Refining an antibody Fv against a Nocardiaceae phosphopantetheine attachment site protein

The target was a phosphopantetheine attachment site family protein from Nocardiaceae, or possibly one domain of it. Its site was a mostly helical surface that mixed hydrophobic side chains with serines and acidic residues. All structures and effects on binding described here were computed, not measured.

Target sequence: MPITDWLTERVACYLDVPARDIDPTTPLAEIGIDSVSALSLCGEVEERWRIPADATLVFDYPTIAEIAGYLAGELAPQAAAS

Starting Fv: VH: QVQLQESGPGLVKPSETLSLTCTVSGFSITNAHWHWVRQAPGKGLEWLGVITNVEVTNYNTPFTSRLTISVDTSKNQFSLKLSSVTAADTAVYYCARSRGGVIDHWGQGTLVTVSS VL: EIVLTQSPDFQSVTPKEKVTITCRASQSVSKNLHWYQQKPDQSPKLLIKHATTLASGIPSRFSGSGSGTDFTLTINSLEAEDAATYYCQQEFSLPLTFGQGTKLEIK

Here is the predicted structure of the unmutated complex.
């Protein structure tokens, strides 16, 4: 499942709305994501992709699109020597 | 439909550990977030902490060194342990569920008295 | 930590009167502010979620308004069964916090 689609499904679950109603470019706080849901999302990200994630993830990357872009960069197969 | 029920000893000696269990029925514990809230006699509500649907915890600042919240998915239960109790920890303890950013169900509460 | 201050602490009211309870947050909580009713010797019950949305099964005489820092719970035409303590609670920031409570008594 693409990262954006997975994040959208999780956010839709937290908000109890259809995933199609979620705009991945709208800040999560504006969509209605509360502090406990944000905590849970970071925990799910870390468990699913094995990338360290804490509550600062949502502050640094406040939209689904931005989180997806960050995760895609961390997962890039270049396993960057950089 | 969903029901939460606290259980555990009603009397705990000072310096010992307060231990409570919340049994959840009619709803899978893996699909929501689970809270402990307490209320000292005649006082207001005090949030203690949460364990999320993926077992991430967060504890209110005064309790970070003494509080543990954990889940047992096989029994559909979550629990509270509060160490080194004093008389100030005497309260009614509630378990609660949150979904969609709101606590929407509460247990009936259980009184725990800390006394010699 | 976000402090919620309710007003008044206590109010004695006559049935059928309109009651207004306020909750002021020390910083913006957006609309992540909820209201609970607690009757004597009972657990809290959700009344209003997200500042304005009536919870399932709650009578329409209850309403909520506000956003940001200033919130109001209104009971139009108070009934005897509404004698209780009312709490606001925010879920915008951890730790979650409650107001100190407003106790309503019926004369």
């Amino acid at each position: 499942m693409p990262i954006t689609d997975w994040l959208t499904e999780r956010v839709a679950c937290y908000l109890d709305v259809p995933a199609r109603d979620i705009d991945p470019t709208t800040p999560l706080a504006e969509i209605g994501i509360d502090s406990v849901s944000a905590l849970s999302l970071c925990g799910e990200v870390e468990e699913r992709w094995r990338i360290p994630a804490d509550a600062t993830l949502v502050f640094d990357y406040p939209t689904i699109a931005e989180i997806a872009g960050y995760l895609a960069g961390e997962l890039a197969p270049q396993a960057a020597a950089s | 439909q969903v029901q939460l029920q606290e259980s555990g000893p009603g009397l705990v000696k000072p310096s010992e550990t307060l231990s409570l269990t919340c049994t959840v029925s009619g709803f899978s514990i893996t699909n929501a977030h689970w809270h402990w809230v307490r209320q000292a006699p005649g006082k207001g509500l005090e949030w203690l902490g949460v364990i999320t649907n993926v077992e991430v915890t967060n504890y209110n600042t005064p309790f970070t060194s003494r509080l543990t919240i954990s889940v047992d998915t096989s029994k559909n239960q979550f629990s509270l342990k509060l160490s080194s109790v004093t008389a100030a920890d005497t309260a009614v303890y509630y378990c609660a569920r949150s979904r969609g950013g709101v606590i929407d169900h509460w247990g009936q509460g259980t009184l725990v008295t800390v006394s010699s | 930590e976000i402090v919620l201050t309710q007003s008044p602490d206590f109010q004695s009211v006559t049935p059928k009167e309109k009651v207004t309870i306020t909750c002021r947050a020390s910083q913006s909580v957006s609309k992540n502010l909820h209201w609970y009713q607690q009757k004597p010797d009972q657990s809290p019950k959700l009344l209003i979620k997200h500042a304005t949305t009536l919870a399932s099964g709650i009578p329409s005489r209850f309403s909520g308004s506000g956003s940001g820092t200033d919130f109001t719970l209104t009971i139009n035409s108070l009934e005897a069964e509404d004698a209780a303590t009312y709490y606001c609670q925010q879920e915008f920031s951890l730790p979650l916090t409650f107001g100190q409570g407003t106790k309503l008594e019926i004369k």

Numbering is sequential along each chain, not by an antibody scheme. Binder residues are marked VH or VL, and unmarked residues are the target's.

The site centred on a helical stretch from S35 to E44, bordered by the G32 to D34 loop and by Y14, L15 and D16. In the starting model, VH H33, VL E91 and VL L96 gathered around V36, while VL E91 and VL L94 engaged S35. CDR-H2 lay along L39, S40, G43 and E44.

Trial 1. The swap VH V54->I lengthened a CDR-H2 valine that rested against S40, G43 and E44. It was predicted to enhance affinity and was kept. The isoleucine stayed on G43 and E44, while VH H33 gained contact with Y14 and a hydrogen bond to S37, and VH V50 reached V36. The extra carbon may have seated the heavy chain better on the helix.

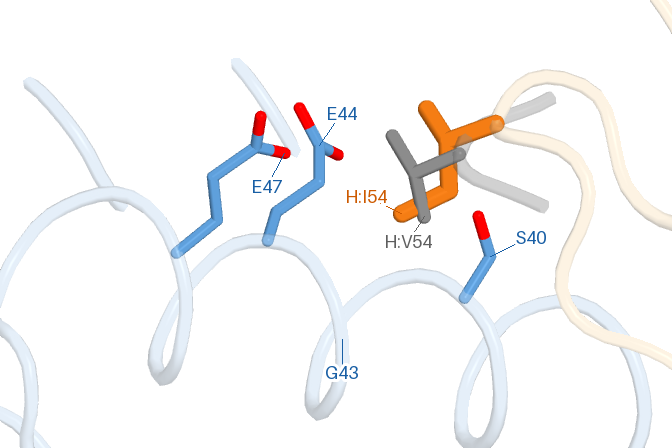
VH V54->I beside target S40, G43, E44 and E47, with the old side chain gray, the new one orange and the target's residues blue. These views use one predicted model apiece and draw its polar contacts as dashes; some don't hold up in repeat predictions, and the text doesn't count them.

Trial 2. VH H35->F/VL E91->R replaced a CDR-H1 histidine that grazed V36 and a CDR-L3 glutamate that touched V36, hydrogen-bonded to S35 and sat against the like-charged D34. With these introduced, predicted affinity fell, and both were dropped. The arginine formed a salt bridge with D34 and the phenylalanine met V36, but VH V50 lost V36. Crowding there may have outweighed the charge pairing, though the two swaps could not be separated.

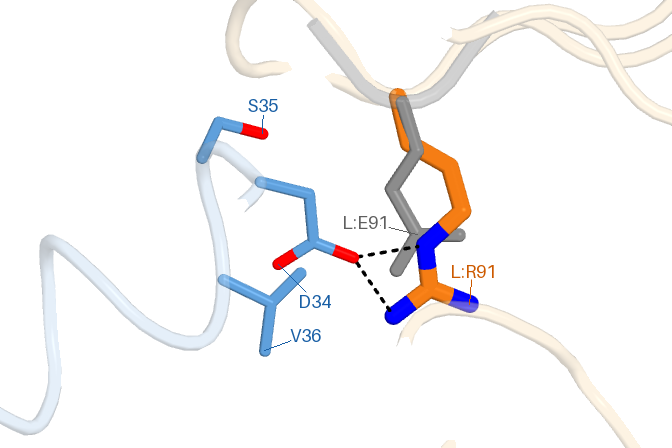
VL E91->R with target D34, S35 and V36.

Trial 3. VH G101->T/VL N32->L changed a CDR-H3 glycine that skimmed Y14 and D34 and a CDR-L1 asparagine that brushed G32, I33 and D34. The binder was predicted to hold the target more firmly, and this became the best design so far. Both new side chains settled against D34, and the leucine also covered G32, although VL E91 slipped off V36. Together they probably filled loose space around the target's loop.

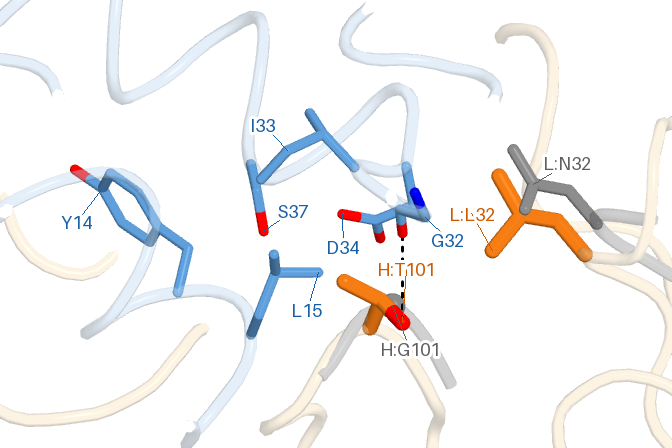
VH G101->T/VL N32->L with target Y14, L15, G32, I33, D34 and S37.

Trial 4. VH I54->Y put an aromatic ring where the isoleucine lay on G43 and E44. This variant was predicted to bind far less well than the best design so far and was set aside. The tyrosine hydrogen-bonded to E44 and reached E47, but VH H33 lost Y14 and VH V50 lost V36. The ring was probably too large to lie close over G43 without shifting its neighbours.

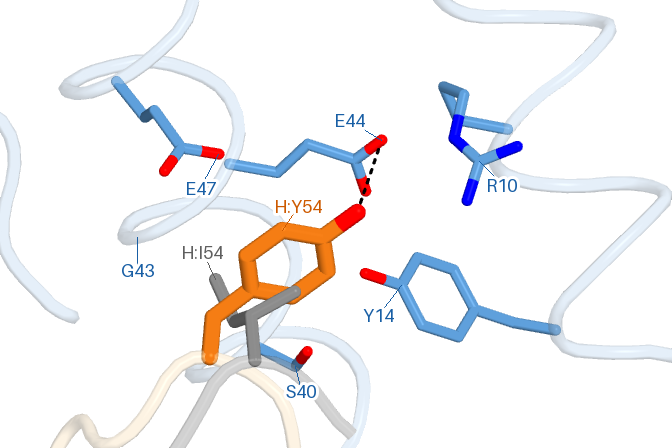
VH I54->Y among target residues including S40, G43, E44 and E47.

Trial 5. VH I54->T exchanged the same isoleucine, on G43 and E44, for a small polar residue. The modelled interaction was far weaker, so isoleucine stayed. Threonine hydrogen-bonded to S40 and kept E44 but left G43, and VH V50 again lost V36. As with tyrosine, a hydrogen bond seemed a poor substitute for well-fitted aliphatic surface.

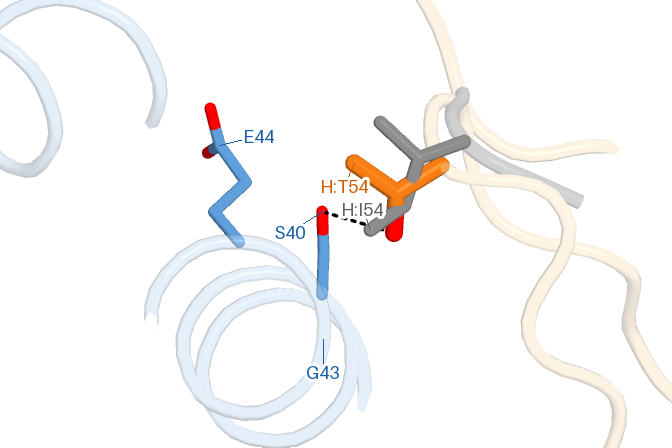
VH I54->T with target S40, G43 and E44.

Trial 6. VH V56->E/VH N58->D placed two acids in CDR-H2, where the valine leaned on L39 and the asparagine only just reached it. The pair was predicted to reduce affinity and was not kept. The glutamate touched L39 and G43, while the aspartate remained peripheral. Charge beside a leucine, on an already acidic target, was a plausible cost.

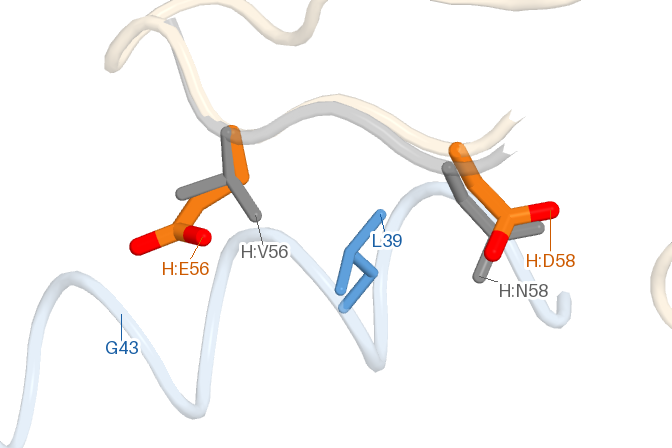
VH V56->E/VH N58->D with target L39 and G43.

Trial 7. VL F92->L/VL S93->D altered two CDR-L3 residues in glancing contact with S35, the phenylalanine also skirting A29. Predicted affinity fell sharply, and the pair was discarded. The complex could not be modelled reliably, so no contacts explained the loss. The ring may have supported the loop, or the added acid may have been repelled by the target.

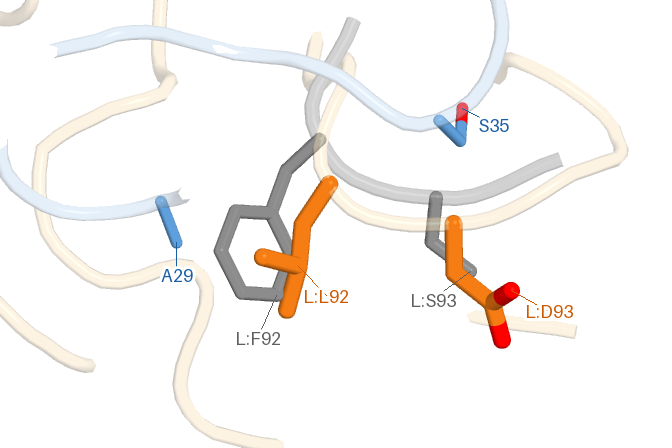
VL F92->L/VL S93->D with target A29 and S35.

Trial 8. VL L32->H/VL L96->G removed one leucine from G32 and D34 and another, in CDR-L3, from V36. The binder was expected to hold the target far less firmly, so both leucines were retained. Its placement on the target became uncertain. Giving up two hydrophobic contacts at once was a likely cause, but neither swap could be blamed alone.

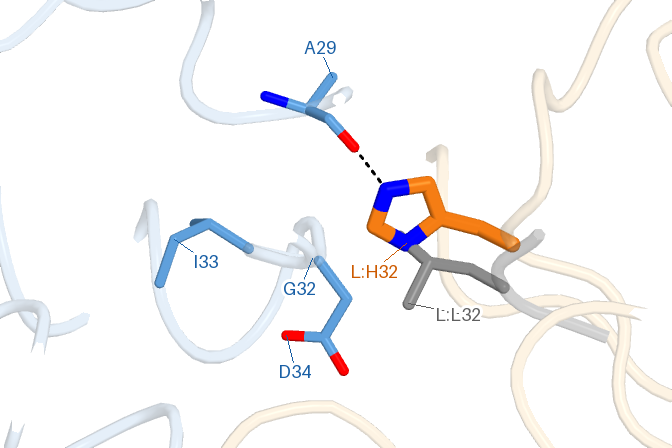
VL L32->H with target A29, G32, I33 and D34.

Trial 9. VL L32->G/VL S93->M deleted the side chain covering G32 and D34 and enlarged the serine at the edge of S35. In prediction this fell far short of the best design so far, and it was dropped. The glycine made no lasting contact, and the methionine still only grazed S35. A new salt bridge from VH R99 to D16 and contact between VL L94 and L39 did not compensate. The missing leucine was the natural suspect, though again it was not changed alone.

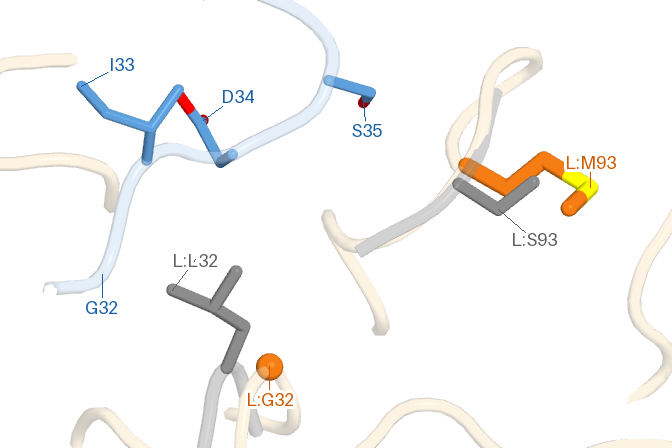
VL L32->G/VL S93->M with target G32, I33, D34 and S35.

Trial 10. VL E91->M removed the charge from the residue that sat against D34 and hydrogen-bonded to S35. The computed interaction roughly matched that of the best design so far, and the swap was not adopted here. Methionine touched D34 and V36 and kept the backbone bonds to S35, while VH H33 closed on S37 and VH T101 on L15. The contacts did not explain why relieving the like-charge pairing brought no clear gain.

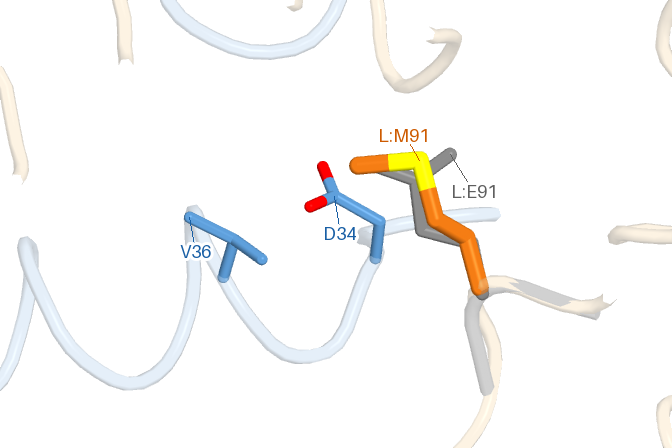
VL E91->M with target D34 and V36.

Trial 11. VH E55->G stripped the side chain from a CDR-H2 glutamate that had no consistent contact with the target. It was predicted to be neutral for affinity and was left out. The glycine made no stable contact either, suggesting that this position contributed little despite lying between two interface residues.

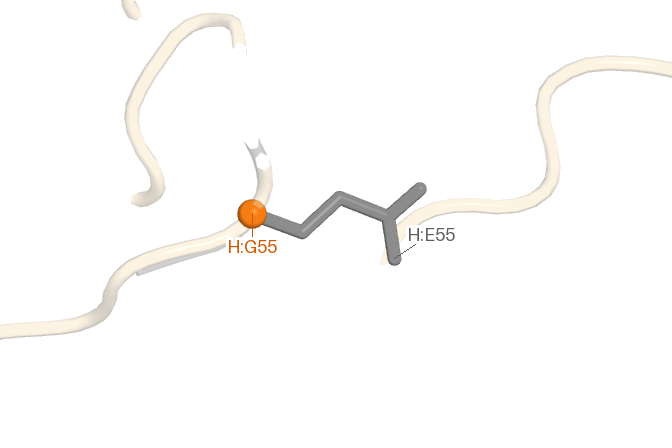
VH E55->G, with no target residue near enough to be drawn.

Trial 12. VH N58->D, now alone, changed the asparagine at the fringe of L39. Predicted affinity held about steady, and asparagine was retained. The aspartate touched L39 just as lightly. This implicated VH V56->E in the loss in trial 6, either by itself or through the combined charge.

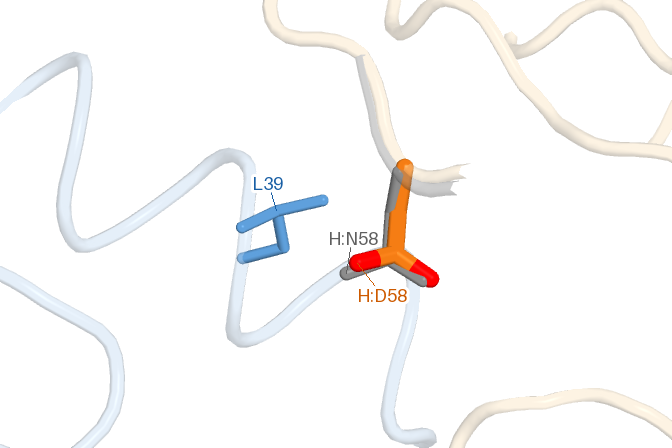
VH N58->D with target L39.

Trial 13. VH T101->R put a long, positively charged side chain where the threonine rested on D34. The binder was predicted to hold the target much less firmly, so threonine stayed. No dependable binding geometry emerged. Although arginine could in principle pair with D34, a space that had accepted glycine and threonine was probably too tight for it.

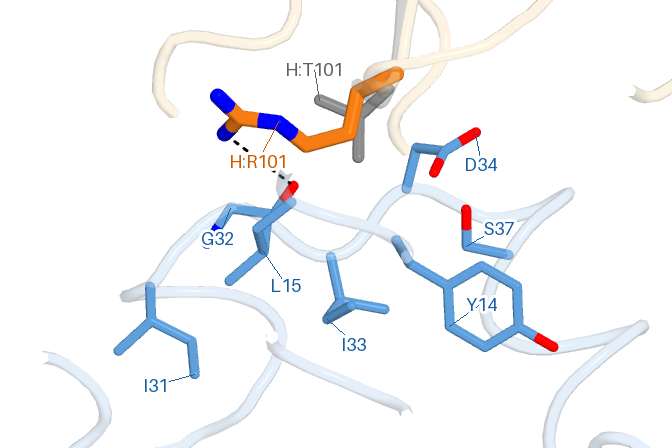
VH T101->R among target residues including Y14, L15, I33 and D34.

Trial 14. VH V56->L/VL E91->M enlarged the valine on L39 and again replaced the glutamate beside D34 and S35. This variant was predicted to outperform the best design so far and took its place. The leucine stayed on L39, the methionine added V36, and VH T52 traded packing against S40 for a hydrogen bond to it. Since methionine alone had been neutral, the gain probably came from the leucine covering L39 better, or from the two acting together.

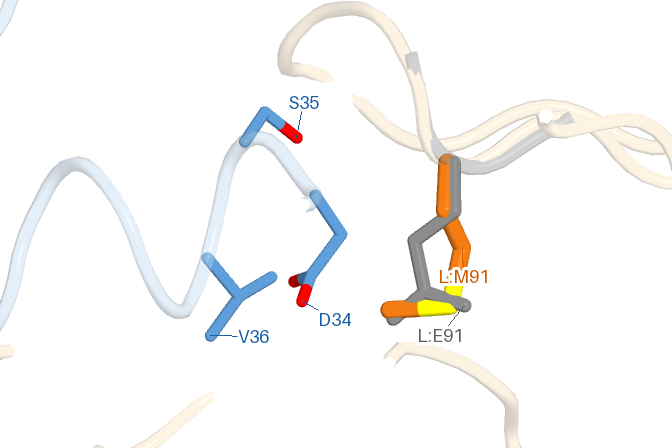
VL E91->M with target D34, S35 and V36.

Trial 15. VH R99->K exchanged a CDR-H3 arginine that by now formed a salt bridge with D16. The modelled interaction was stronger, and lysine was carried forward. It made the same salt bridge, so the contacts did not account for the gain. Its smaller charged group may simply have fitted more easily.

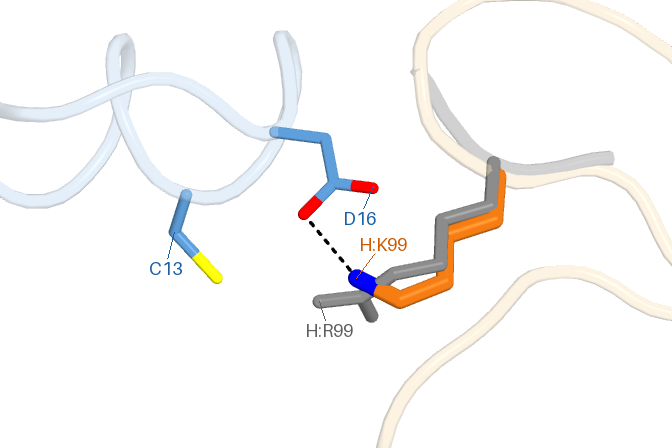
VH R99->K with target C13 and D16.

Trial 16. VH H33->L replaced the CDR-H1 histidine that lay against Y14, V36 and S37 and hydrogen-bonded to S37. It was predicted to reduce affinity greatly and was rejected. Leucine kept only V36, while VH N53 lost its hold on Y14 and VH T52 reverted from bonding S40 to merely touching it. The flat, polar ring apparently organised a network that an aliphatic side chain could not sustain.

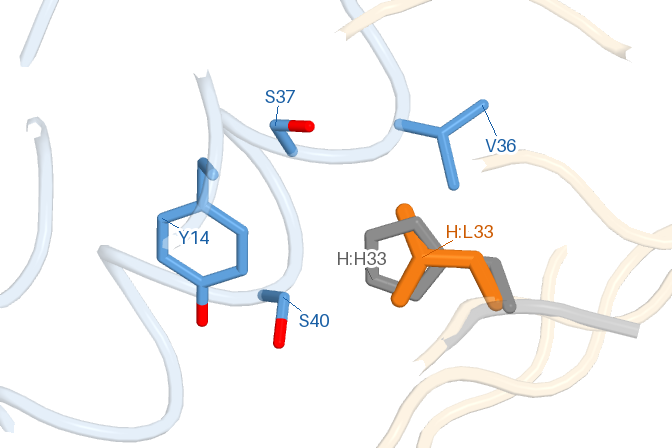
VH H33->L with target Y14, V36, S37 and S40.

Trial 17. VH G100->A/VL M91->I changed a CDR-H3 glycine that skimmed Y14, L15 and D16, and the methionine on D34, S35 and V36. Computed affinity stayed about level, and neither was adopted. Each new residue reproduced its predecessor's contacts, but VH K99 lost its salt bridge and VH T101 lost L15 and I33. Those contacts were perhaps dispensable, or their loss was offset in ways that were not apparent.

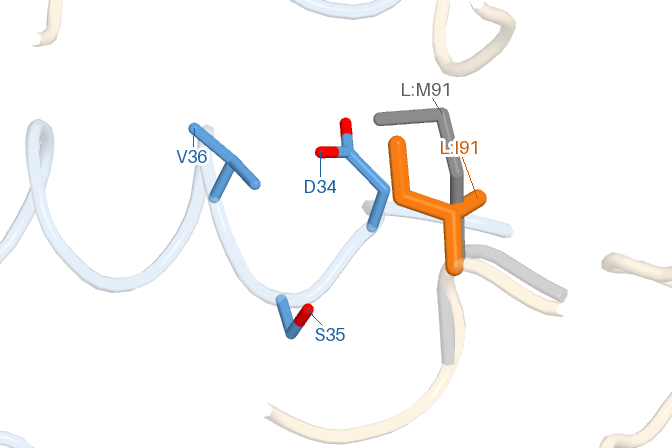
VL M91->I with target D34, S35 and V36.

Trial 18. VL L96->F enlarged the leucine that sat against V36. The predicted hold on the target was far weaker, so leucine remained. Phenylalanine still touched V36, but VH H33 eased off S37, VH T52 lost its hydrogen bond to S40, and VH K99 lost D16. The ring probably overfilled the space around V36 and displaced the target relative to VH.

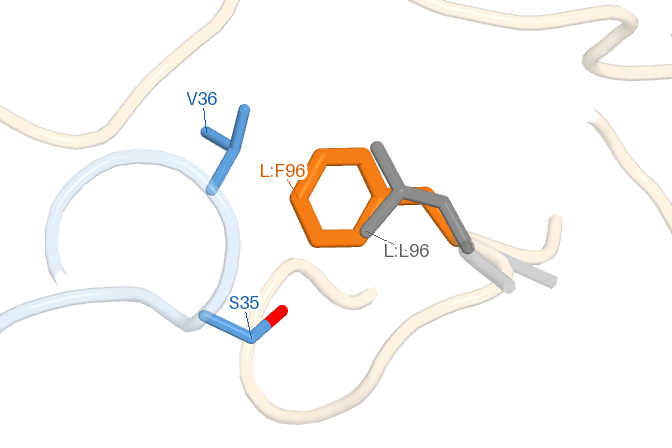
VL L96->F with target S35 and V36.

The best design overall came from trial 15 and carried VH V54->I/V56->L/R99->K/G101->T and VL N32->L/E91->M. It was predicted to bind far better than the starting Fv, and its interface was modelled with confidence.

Final Fv: VH: QVQLQESGPGLVKPSETLSLTCTVSGFSITNAHWHWVRQAPGKGLEWLGVITNIELTNYNTPFTSRLTISVDTSKNQFSLKLSSVTAADTAVYYCARSKGTVIDHWGQGTLVTVSS VL: EIVLTQSPDFQSVTPKEKVTITCRASQSVSKLLHWYQQKPDQSPKLLIKHATTLASGIPSRFSGSGSGTDFTLTINSLEAEDAATYYCQQMFSLPLTFGQGTKLEIK

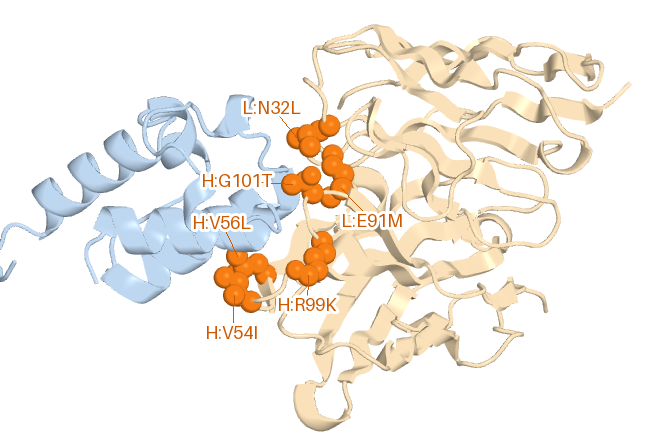
The whole final complex, with the target pale blue, the binder pale orange and the side chains that differ from the start as orange spheres.

The predictions favoured a binder that enclosed target V36 without crowding it, using VH H33, VH V50, VL M91 and VL L96. Around that centre they favoured medium aliphatic side chains: isoleucine at VH 54 over G43 and E44, leucine at VH 56 on L39, and leucine at VL 32, introduced together with a compact threonine at VH 101, over the G32 to D34 loop.

The favoured polar contacts ran from histidine at VH 33 to S37, from VH T52 to S40, and from VH N53 to Y14 and S40, with lysine preferred to arginine at VH 99 opposite D16. VL 91 bonded to S35 through its backbone and tolerated glutamate, methionine or isoleucine.

The predictions argued against tyrosine or threonine at VH 54, leucine at VH 33, phenylalanine at VL 96 and arginine at VH 101. Paired swaps also cautioned, less specifically, against acid at VH 56, losing the leucines at VL 32 and VL 96, and combining leucine at VL 92 with aspartate at VL 93. Neither trial that brought arginine toward D34 helped, so on this acidic target a close fit appeared to matter more than added positive charge.